# Shaping a nanobody interface against an MgtE domain protein

The target was a magnesium transporter MgtE intracellular domain-containing protein from Alcaligenes, possibly a single domain of it.

Target sequence: MFRLNLFRSAPHNNALQDALRLAASRQRQGYLLELLQTHGAREFAYALNDLSGRTIENALSTLPTVERSQVLKHLSRRAKARLNDVEGFRYQPTHAVLTLPSFVM

Starting nanobody (VHH) sequence: QLQLVESGGGLVQAGGSLRLSCTASGRPSFMGWFRQGPGKEREFVALIYWNRGNTSYADSVKGRFTISRDNAKNTLYLQMNSLKSEDTAVYYCAFYGLSYITLGVDFYWGKGTRVTVSS

Modelled complex:
Amino acid sequence: MFRLNLFRSAPHNNALQDALRLAASRQRQGYLLELLQTHGAREFAYALNDLSGRTIENALSTLPTVERSQVLKHLSRRAKARLNDVEGFRYQPTHAVLTLPSFVM
Amino acid sequence: QLQLVESGGGLVQAGGSLRLSCTASGRPSFMGWFRQGPGKEREFVALIYWNRGNTSYADSVKGRFTISRDNAKNTLYLQMNSLKSEDTAVYYCAFYGLSYITLGVDFYWGKGTRVTVSS
């Protein structure tokens, strides 16, 4: 009999996936970068693993090169396959916007 | 709706130490400490990015103050050593987090905890 400690974060995982889907579709770069910073690349990628290739592409194309590579490292093989099937898929280098929050400065 | 519960303030002699804590009910992107001394504007003290753990400090506290967190307890700490009379202030915990529903930000101040450094 195994104890499932993952239930402590289950509502969090569902909410993160929904937020990623919506933020990617709206190309919310600042929000996506803050999600990545908040959760880390592993958890961020796990939330992408079940999303469509187009949604994954939208999220990754919005991220700067370094952050994109970190997320790609943790994507499942199936998610990578769906991503690679997306017509017109390309990485878009952008400058990171994650610095000190503007309301502090 | 997030709640910040600060503690650890009090009266301490110059040269002494004090540890502030602040417990949040949500997952932050980062948390920090600000302070407001008598007749002064609120000023930045320190912050910590929750996931990566990287920190930033005001010059006036570098080497004397240490910010840290306990992810399991969702608690922020400020260890204050070598306290000076100029450190006398109300210390505010600050929380910055993300809303998964609105795709916006949640930012909160605590009520503050008073630190008085006597000579």
């Amino acid at each position: 009999m195994f104890r499932l400690n993952l239930f402590r974060s289950a509502p969090h995982n569902n909410a993160l996936q929904d937020a990623l889907r919506l933020a990617a579709s709206r190309q919310r770069q600042g929000y996506l970068l803050e999600l990545l910073q908040t959760h880390g690349a592993r958890e961020f990628a796990y939330a992408l693993n079940d999303l469509s290739g187009r949604t994954i592409e939208n999220a990754l194309s919005t991220l700067p090169t370094v952050e994109r590579s970190q997320v790609l490292k943790h994507l499942s093989r199936r998610a990578k396959a769906r991503l690679n099937d997306v017509e017109g898929f390309r990485y878009q280098p952008t400058h990171a916007v994650l610095t000190l929050p503007s309301f502090v400065m | 709706q997030l709640q910040l519960v600060e503690s650890g303030g009090g009266l301490v002699q110059a040269g002494g130490s004090l540890r502030l804590s602040c417990t949040a009910s949500g997952r932050p992107s980062f948390m920090g400490w600000f302070r407001q001394g008598p007749g002064k504007e609120r000023e930045f003290v320190a912050l910590i990015y929750w996931n990566r753990g990287n920190t930033s400090y005001a010059d006036s506290v570098k080497g004397r103050f240490t910010i840290s967190r306990d992810n399991a307890k969702n608690t922020l700490y400020l260890q204050m050593n070598s306290l000076k009379s100029e450190d006398t202030a109300v210390y505010y915990c600050a929380f910055y987090g993300l809303s998964y529903i609105t795709l916006g930000v949640d930012f909160y101040w605590g009520k503050g905890t008073r630190v008085t450094v006597s000579s």

The site comprised a mostly helical stretch of the target, from Ala15 to Glu43, and a hydrophobic segment near its C-terminus, around Leu100 and Phe103. Both chains are numbered sequentially, without an antibody numbering scheme.

All structures and effects on binding were computed by a predictive model, and none was measured. Each variant carried mutations made on the current lead, initially the starting nanobody, and replaced it only by ranking higher.

## The nanobody loops facing the helices

The first variant combined Tyr49→Lys and Leu98→Arg. Tyr49 had rested on target Gln37, and Leu98 on target Tyr31, Glu34 and Leu35. The pair ranked lower than the start. No reliable pose emerged, perhaps because charged side chains were poor substitutes for these packing residues.

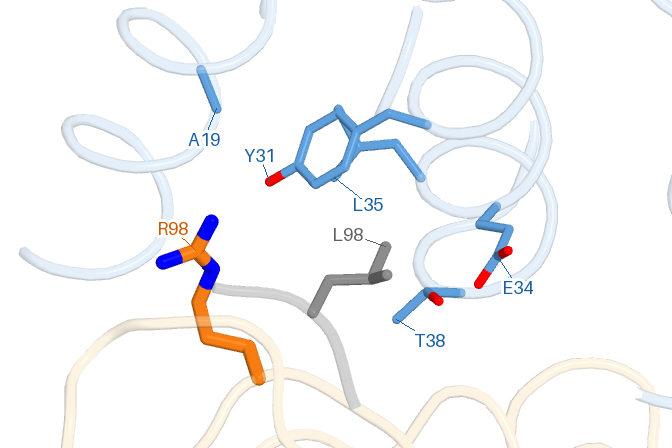
Leu98→Arg overlaid on the earlier pose near target Tyr31, Glu34 and Leu35, with the old side chain gray, the new one orange and target residues blue. Each close-up shows one of several predicted models, with close polar atoms joined by dashes; the text goes by what most predictions agree on, which may be fewer bonds.

Arg27→Asn came with Leu103→Lys. Arg27 had hydrogen-bonded to target Thr38 and His39 and formed a salt bridge with Glu43. Leu103 had nestled among target Ala19, Leu22, Ala23 and Tyr31, its backbone bonded to Arg28. The mutations were predicted to impair binding. The complex could not be modelled confidently, and placing lysine in a nonpolar pocket was one plausible cause.

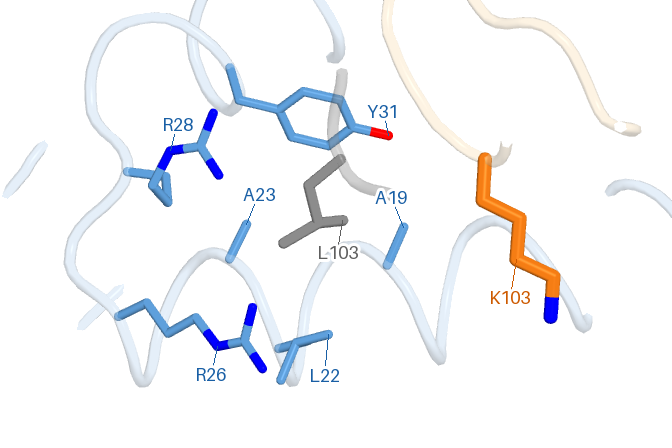
Leu103→Lys overlaid on the earlier pose, among target Ala19, Leu22, Ala23 and Tyr31.

Gly97→Arg replaced a residue with no consistent target contact. The modelled interface improved greatly, and this variant became the current lead. Arg97 made no steady contact either, but the pose shifted. Nanobody Phe30 and Tyr49 engaged target Glu34, and nanobody Phe44 met target Leu100, while nanobody Arg27 and Ser29 lost polar contacts. The effect was presumably indirect, perhaps a restriction of the loop's shape once the flexible glycine was gone.

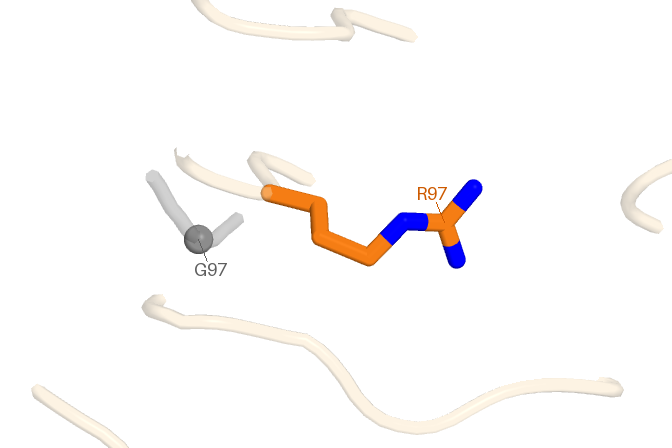
Gly97→Arg, with no target residue near enough to draw.

## Around target Glu34 and the C-terminal segment

Tyr96→Arg was paired with Ser99→Asp. Tyr96 had touched target Val104, and the Ser99 backbone had hydrogen-bonded to target Tyr31. This combination was expected to hurt. Arg96 formed a salt bridge with target Glu34 and Asp99 kept the backbone bond, but the pose moved, undoing the recently gained contacts of nanobody Phe30, Phe44 and Tyr49. Those losses may have outweighed the new charge pair.

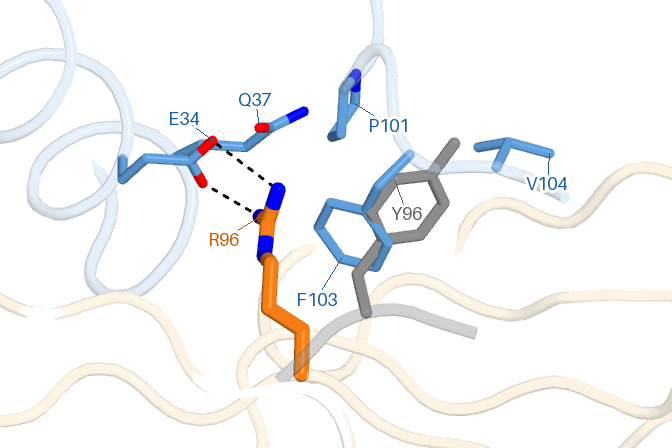
Tyr96→Arg with target Glu34, Phe103 and Val104.

Phe30→Ala and Val105→Gly trimmed two side chains, the first lying against target Glu34 and Pro101, the second against target Phe103. The variant ranked lower. Neither replacement held a steady contact. Lost packing was a likely cost, despite some gains elsewhere, but it could not be assigned to one position.

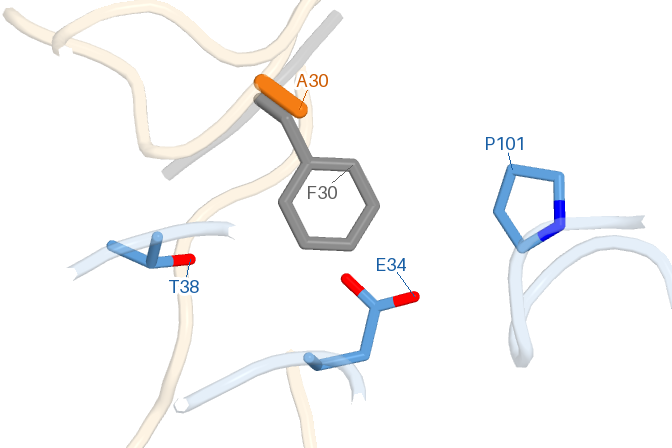
Phe30→Ala beside target Glu34, Thr38 and Pro101.

Leu47→Asp, Tyr49→Phe and Gly104→Leu were made together. Leu47 had touched target Pro101, Tyr49 had bonded to target Glu34 and leaned on Gln37, and Gly104 had grazed target Tyr31. The trio was expected to reduce affinity sharply. It gave no dependable pose, possibly because Asp47 brought a charge to a hydrophobic contact.

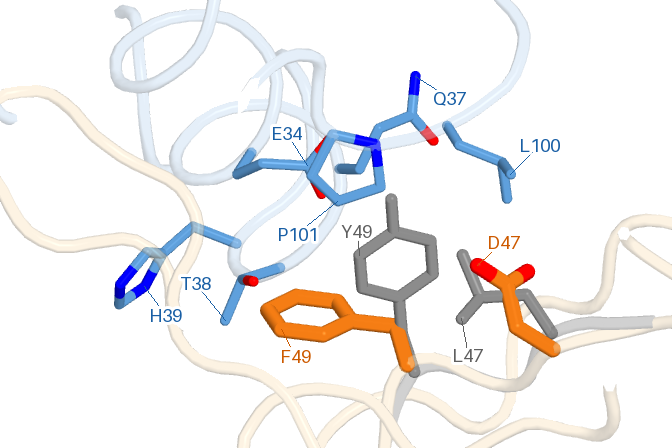
Tyr49→Phe and Leu47→Asp overlaid on the earlier pose, near target Glu34, Gln37 and Pro101.

Tyr96→Arg returned, now with Phe30→Ser. Tyr96 had contacted target Val104, and Phe30 target Glu34 and Pro101. This variant ranked higher and became the current lead. Arg96 again paired with target Glu34, while Ser30 had no stable partner. Nanobody Leu98 gained target Thr38, and nanobody Val105 moved from target Phe103 to Glu34. Since Arg96 had also appeared in a lower-ranked variant, its value seemed to depend on context; a smaller residue 30 may have given it room.

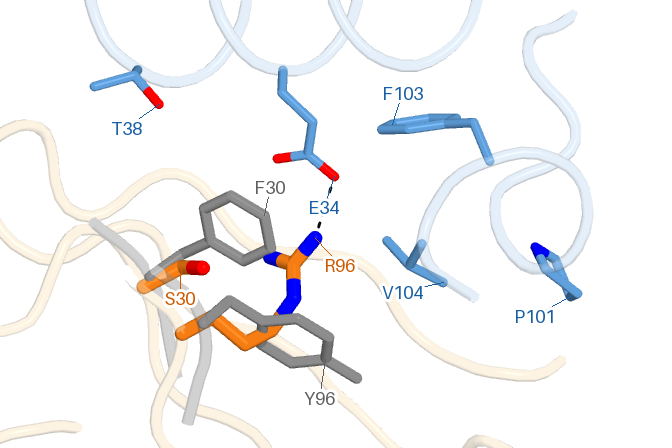
Tyr96→Arg and Phe30→Ser with target Glu34, Pro101 and Val104.

## The pockets and rim of the helical face

Ser56→Tyr, Leu98→Phe and Leu103→Pro came next. Ser56 had touched target Leu100, nanobody Leu98 had covered target Tyr31, Glu34 and Thr38, and Leu103 had filled the pocket around target Leu22. The modelled interface deteriorated severely, leaving no trustworthy pose. Proline, which restricts the backbone and lacks an amide hydrogen, may have distorted the loop, though the added aromatic bulk could also have contributed.

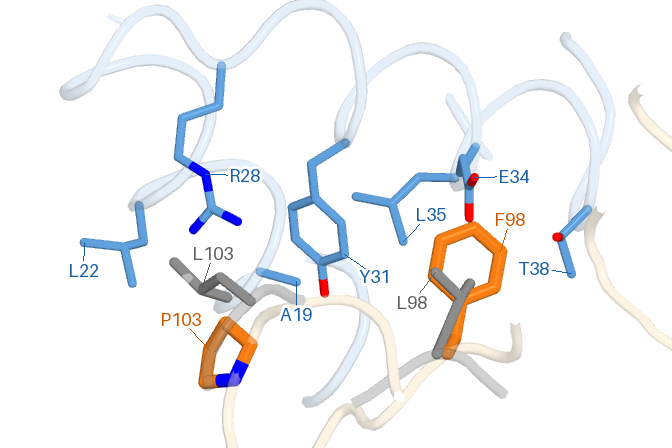
Leu103→Pro and Leu98→Phe with target Leu22, Arg28, Tyr31 and Glu34.

Leu103→Val and Gly104→Trp altered the same pocket residue and its neighbour, which had only brushed target Tyr31. The ranking hardly moved, so the lead stayed. Val103 retained most pocket contacts and the backbone bond to target Arg28, and Trp104 lay against that arginine. Hydrogen bonds elsewhere were exchanged. A smaller branched hydrophobe apparently sufficed, at least alongside tryptophan.

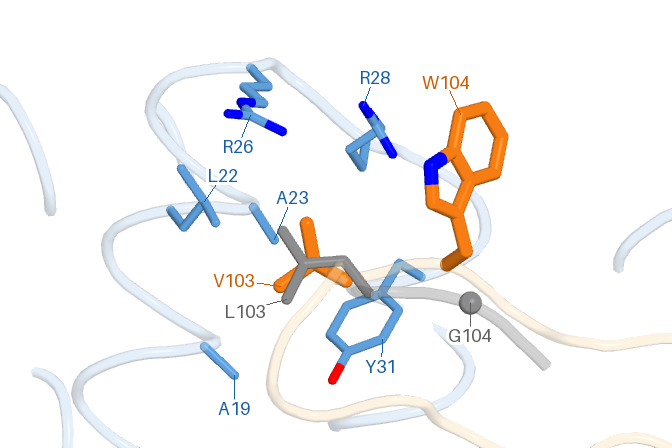
Leu103→Val and Gly104→Trp with target Ala19, Leu22, Arg28 and Tyr31.

Another variant joined Arg52→Ser, Ser99→Met and Gly104→Lys. Arg52 had bonded to the backbone of target Gln37 and touched His39 and Gly40, while Ser99 and Gly104 had bordered target Tyr31. Predicted binding was essentially unchanged. Ser52 kept the hydrogen bond without the packing, Met99 preserved the backbone bond to target Tyr31, and Lys104 scarcely reached the target. These side chains seemed to contribute little directly.

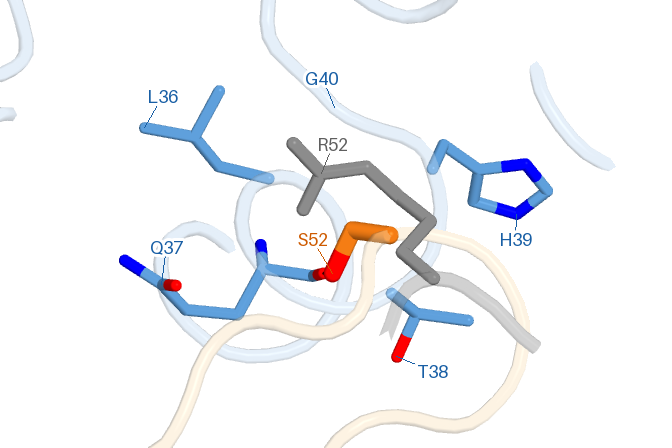
Arg52→Ser near target Gln37, His39 and Gly40.

Tyr100→Ile changed a residue that had lain across target Ala15, Leu16 and Leu35 and hydrogen-bonded to His39. It ranked far lower. Ile100 reached only target Ala19, the pose shifted, and nanobody Ser99 lost its bond to target Tyr31. Hydrophobicity alone appeared insufficient: tyrosine probably supplied both the reach to span this surface and a polar tip for the histidine.

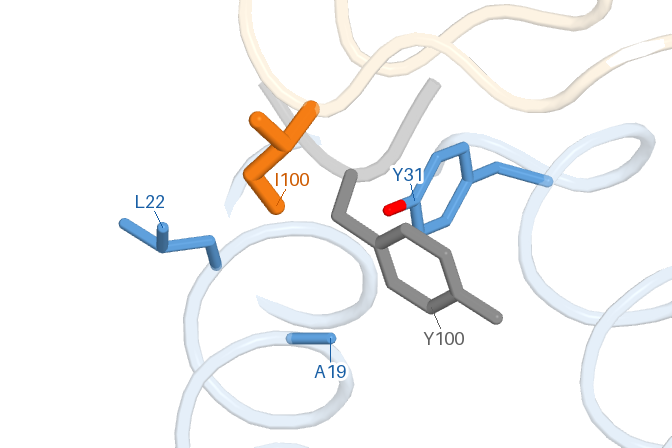
Tyr100→Ile, with the old binder overlaid on the new pose, near target Ala19, Leu22 and Tyr31.

## The edges of the contact surface

Ser56→Trp enlarged a side chain that had touched target Leu100. The mutation was expected neither to help nor to hurt, and was not kept. Trp56 hydrogen-bonded to target Gln37 and spread over target Leu98, Leu100 and Phe103. The contacts did not explain why this extra surface brought no gain.

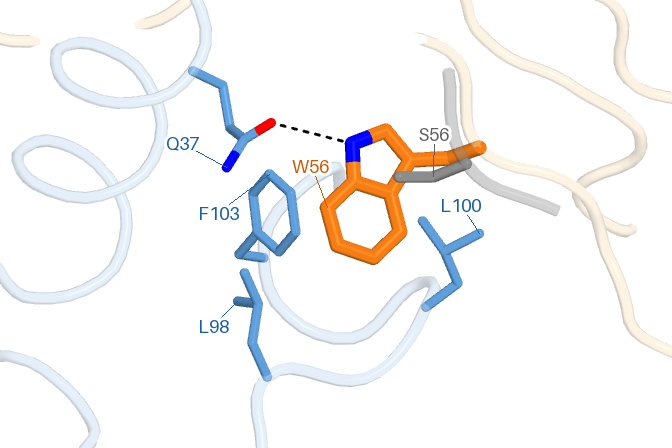
Ser56→Trp with target Gln37, Leu98, Leu100 and Phe103.

Ser99→Asp, Gly104→Ser and Phe107→Ile were combined. Ser99 had made its backbone bond to target Tyr31, while Gly104 and Phe107 had skimmed target Tyr31 and Val104, respectively. Together they were predicted to improve binding, and all three entered the current lead. Contacts at 99 and 104 were unchanged, and Ile107 had no steady partner, so the reason remained unclear and no single mutation could be credited.

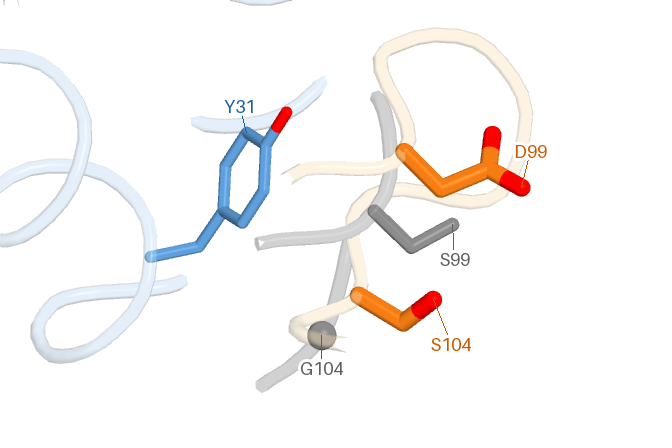
Ser99→Asp and Gly104→Ser beside target Tyr31.

Tyr49→Phe removed the hydroxyl from a residue that had bonded to target Glu34 and rested on Gln37 and Thr38. The variant ranked level with the lead, which was retained. Phe49 lost the bond but kept the packing, and nanobody Leu47 gained target Val104. The hydroxyl therefore appeared dispensable.

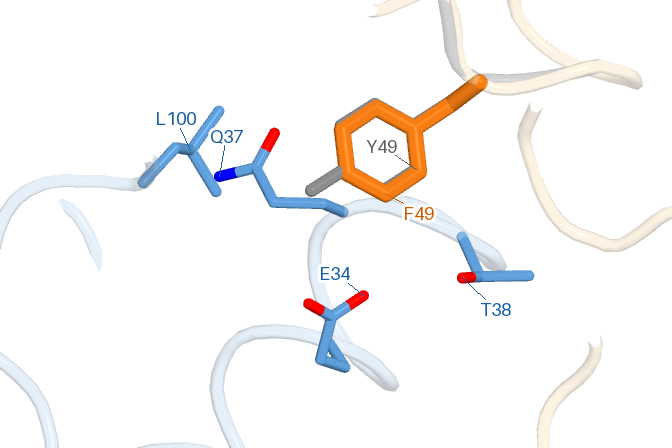
Tyr49→Phe, with the old binder overlaid on the new pose, near target Glu34, Gln37 and Thr38.

## Either side of target Tyr31

Arg52→Thr accompanied Leu98→Phe. Arg52 had contacted target Gln37, His39 and Gly40, and nanobody Leu98 had sat among target Tyr31, Glu34, Leu35 and Thr38. The pair was expected to reduce affinity substantially. Thr52 lost target Gly40, Phe98 lost target Thr38, and nanobody Leu103 lost its backbone bond to target Arg28. Because serine had been tolerated at 52, a poorly fitting ring at 98 was the likelier cause.

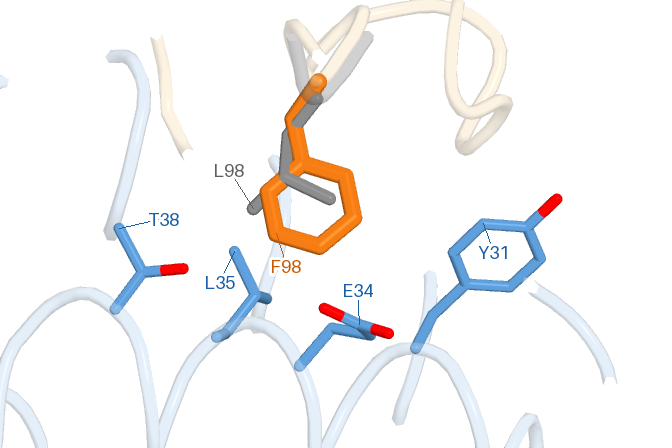
Leu98→Phe, with the old binder overlaid on the new pose, among target Tyr31, Glu34, Leu35 and Thr38.

Arg96→Asn, Leu98→Phe and Asp99→Gly involved, respectively, the salt bridge to target Glu34, the packing around target Leu35 and the backbone bond to target Tyr31. This variant ranked much lower and could not be placed with confidence. Lost charge pairing, extra bulk and a looser loop could each have played a part.

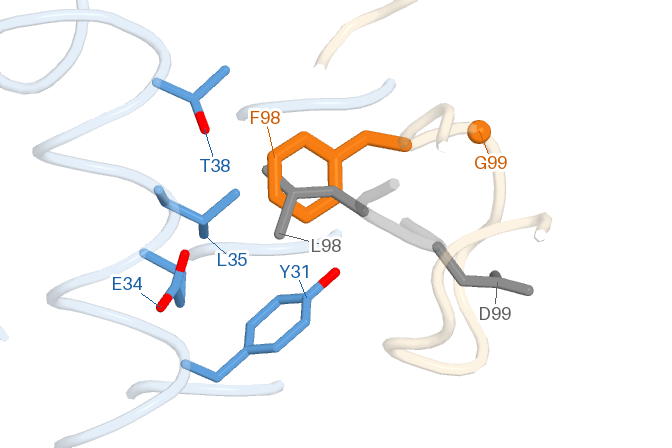
Leu98→Phe and Asp99→Gly with target Tyr31, Glu34, Leu35 and Thr38.

Tyr49→Asn, Leu98→Val and Tyr100→Lys followed. Tyr49 had met target Glu34, Gln37 and Thr38, while nanobody Leu98 and Tyr100 had covered adjoining patches that shared target Leu35. Binding was predicted to be badly impaired. With no credible pose, lost packing across the helical face could only be inferred.

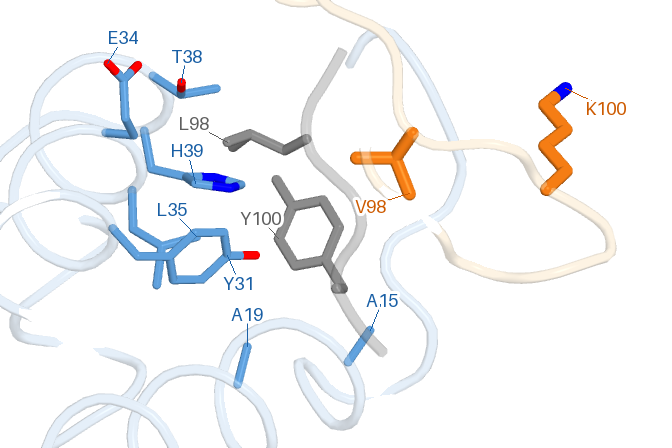
Tyr100→Lys and Leu98→Val overlaid on the earlier pose, near target Ala15, Tyr31, Leu35 and His39.

Leu103→Ser was made alone. The leucine had contacted target Ala19, Leu22, Ala23, Arg26 and Tyr31, with a backbone bond to Arg28. The modelled interface deteriorated markedly. Ser103 kept that bond but packed only against target Tyr31, and nanobody Leu98 and Tyr100 also lost some packing. Nonpolar filling of the pocket thus seemed necessary even with the backbone bond intact.

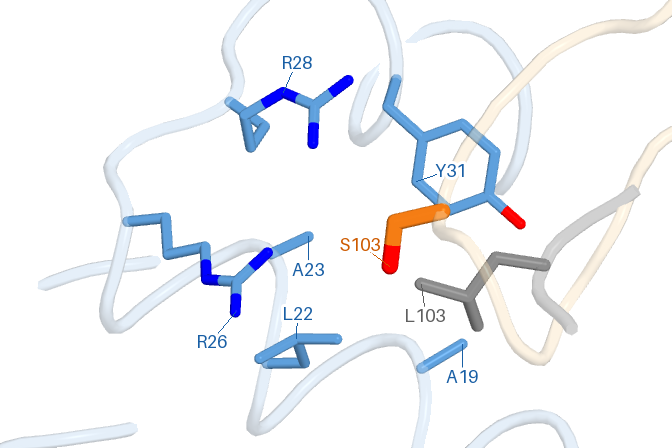
Leu103→Ser among target Ala19, Leu22, Ala23, Arg28 and Tyr31.

Tyr49→Pro was combined with Leu98→Arg. The tyrosine had engaged target Glu34, Gln37 and Thr38, and the leucine target Tyr31, Glu34, Leu35 and Thr38. The mutations were expected to hurt considerably, and no convincing pose was found. Proline may have disturbed the nanobody's strand, and arginine may have fitted the leucine's site poorly despite the nearby glutamate.

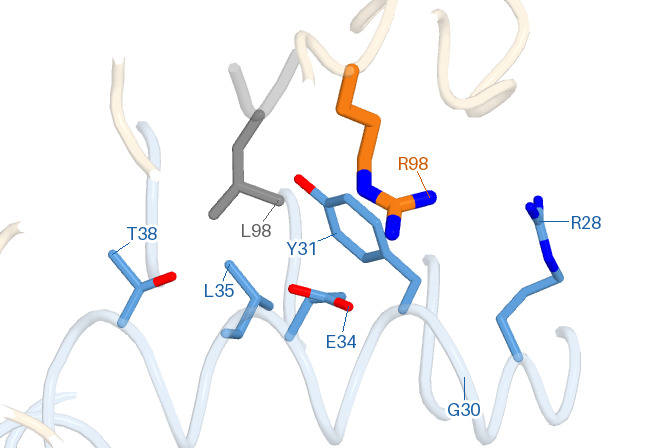
Leu98→Arg overlaid on the earlier pose, near target Tyr31, Glu34, Leu35 and Thr38.

## The interface as a whole

The best design carried Phe30→Ser, Tyr96→Arg, Gly97→Arg, Ser99→Asp, Gly104→Ser and Phe107→Ile. It ranked far higher than the start, with a confidently predicted interface.

Final sequence: QLQLVESGGGLVQAGGSLRLSCTASGRPSSMGWFRQGPGKEREFVALIYWNRGNTSYADSVKGRFTISRDNAKNTLYLQMNSLKSEDTAVYYCAFRRLDYITLSVDIYWGKGTRVTVSS

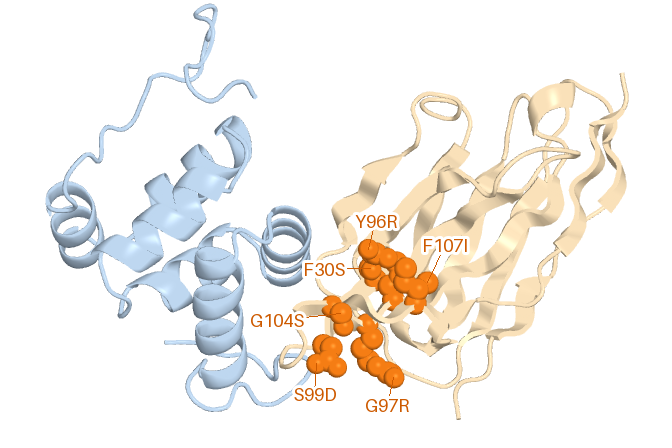
The final complex, with the target pale blue, the nanobody pale orange and side chains that differ from the start as orange spheres.

The predictions favored a binder that covered the target's helical face with three side chains. These were leucine at 98 against target Tyr31 and Leu35, tyrosine at 100 spanning target Ala15 to His39, and a branched hydrophobe at 103 in the pocket around target Leu22. Single mutations supported the roles of 100 and 103, whereas the case for 98 rested on combinations.

Around this core, they favored arginine over glycine at nanobody position 97, and arginine at 96 facing target Glu34 when accompanied by serine at 30. Either tyrosine or phenylalanine served at nanobody position 49, and positions 52, 56, 99 and 104 accepted varied side chains. The changes to avoid, by these predictions, were polar residues or proline at 103, loss of the tyrosine at 100, and aromatic or positively charged replacements at 98.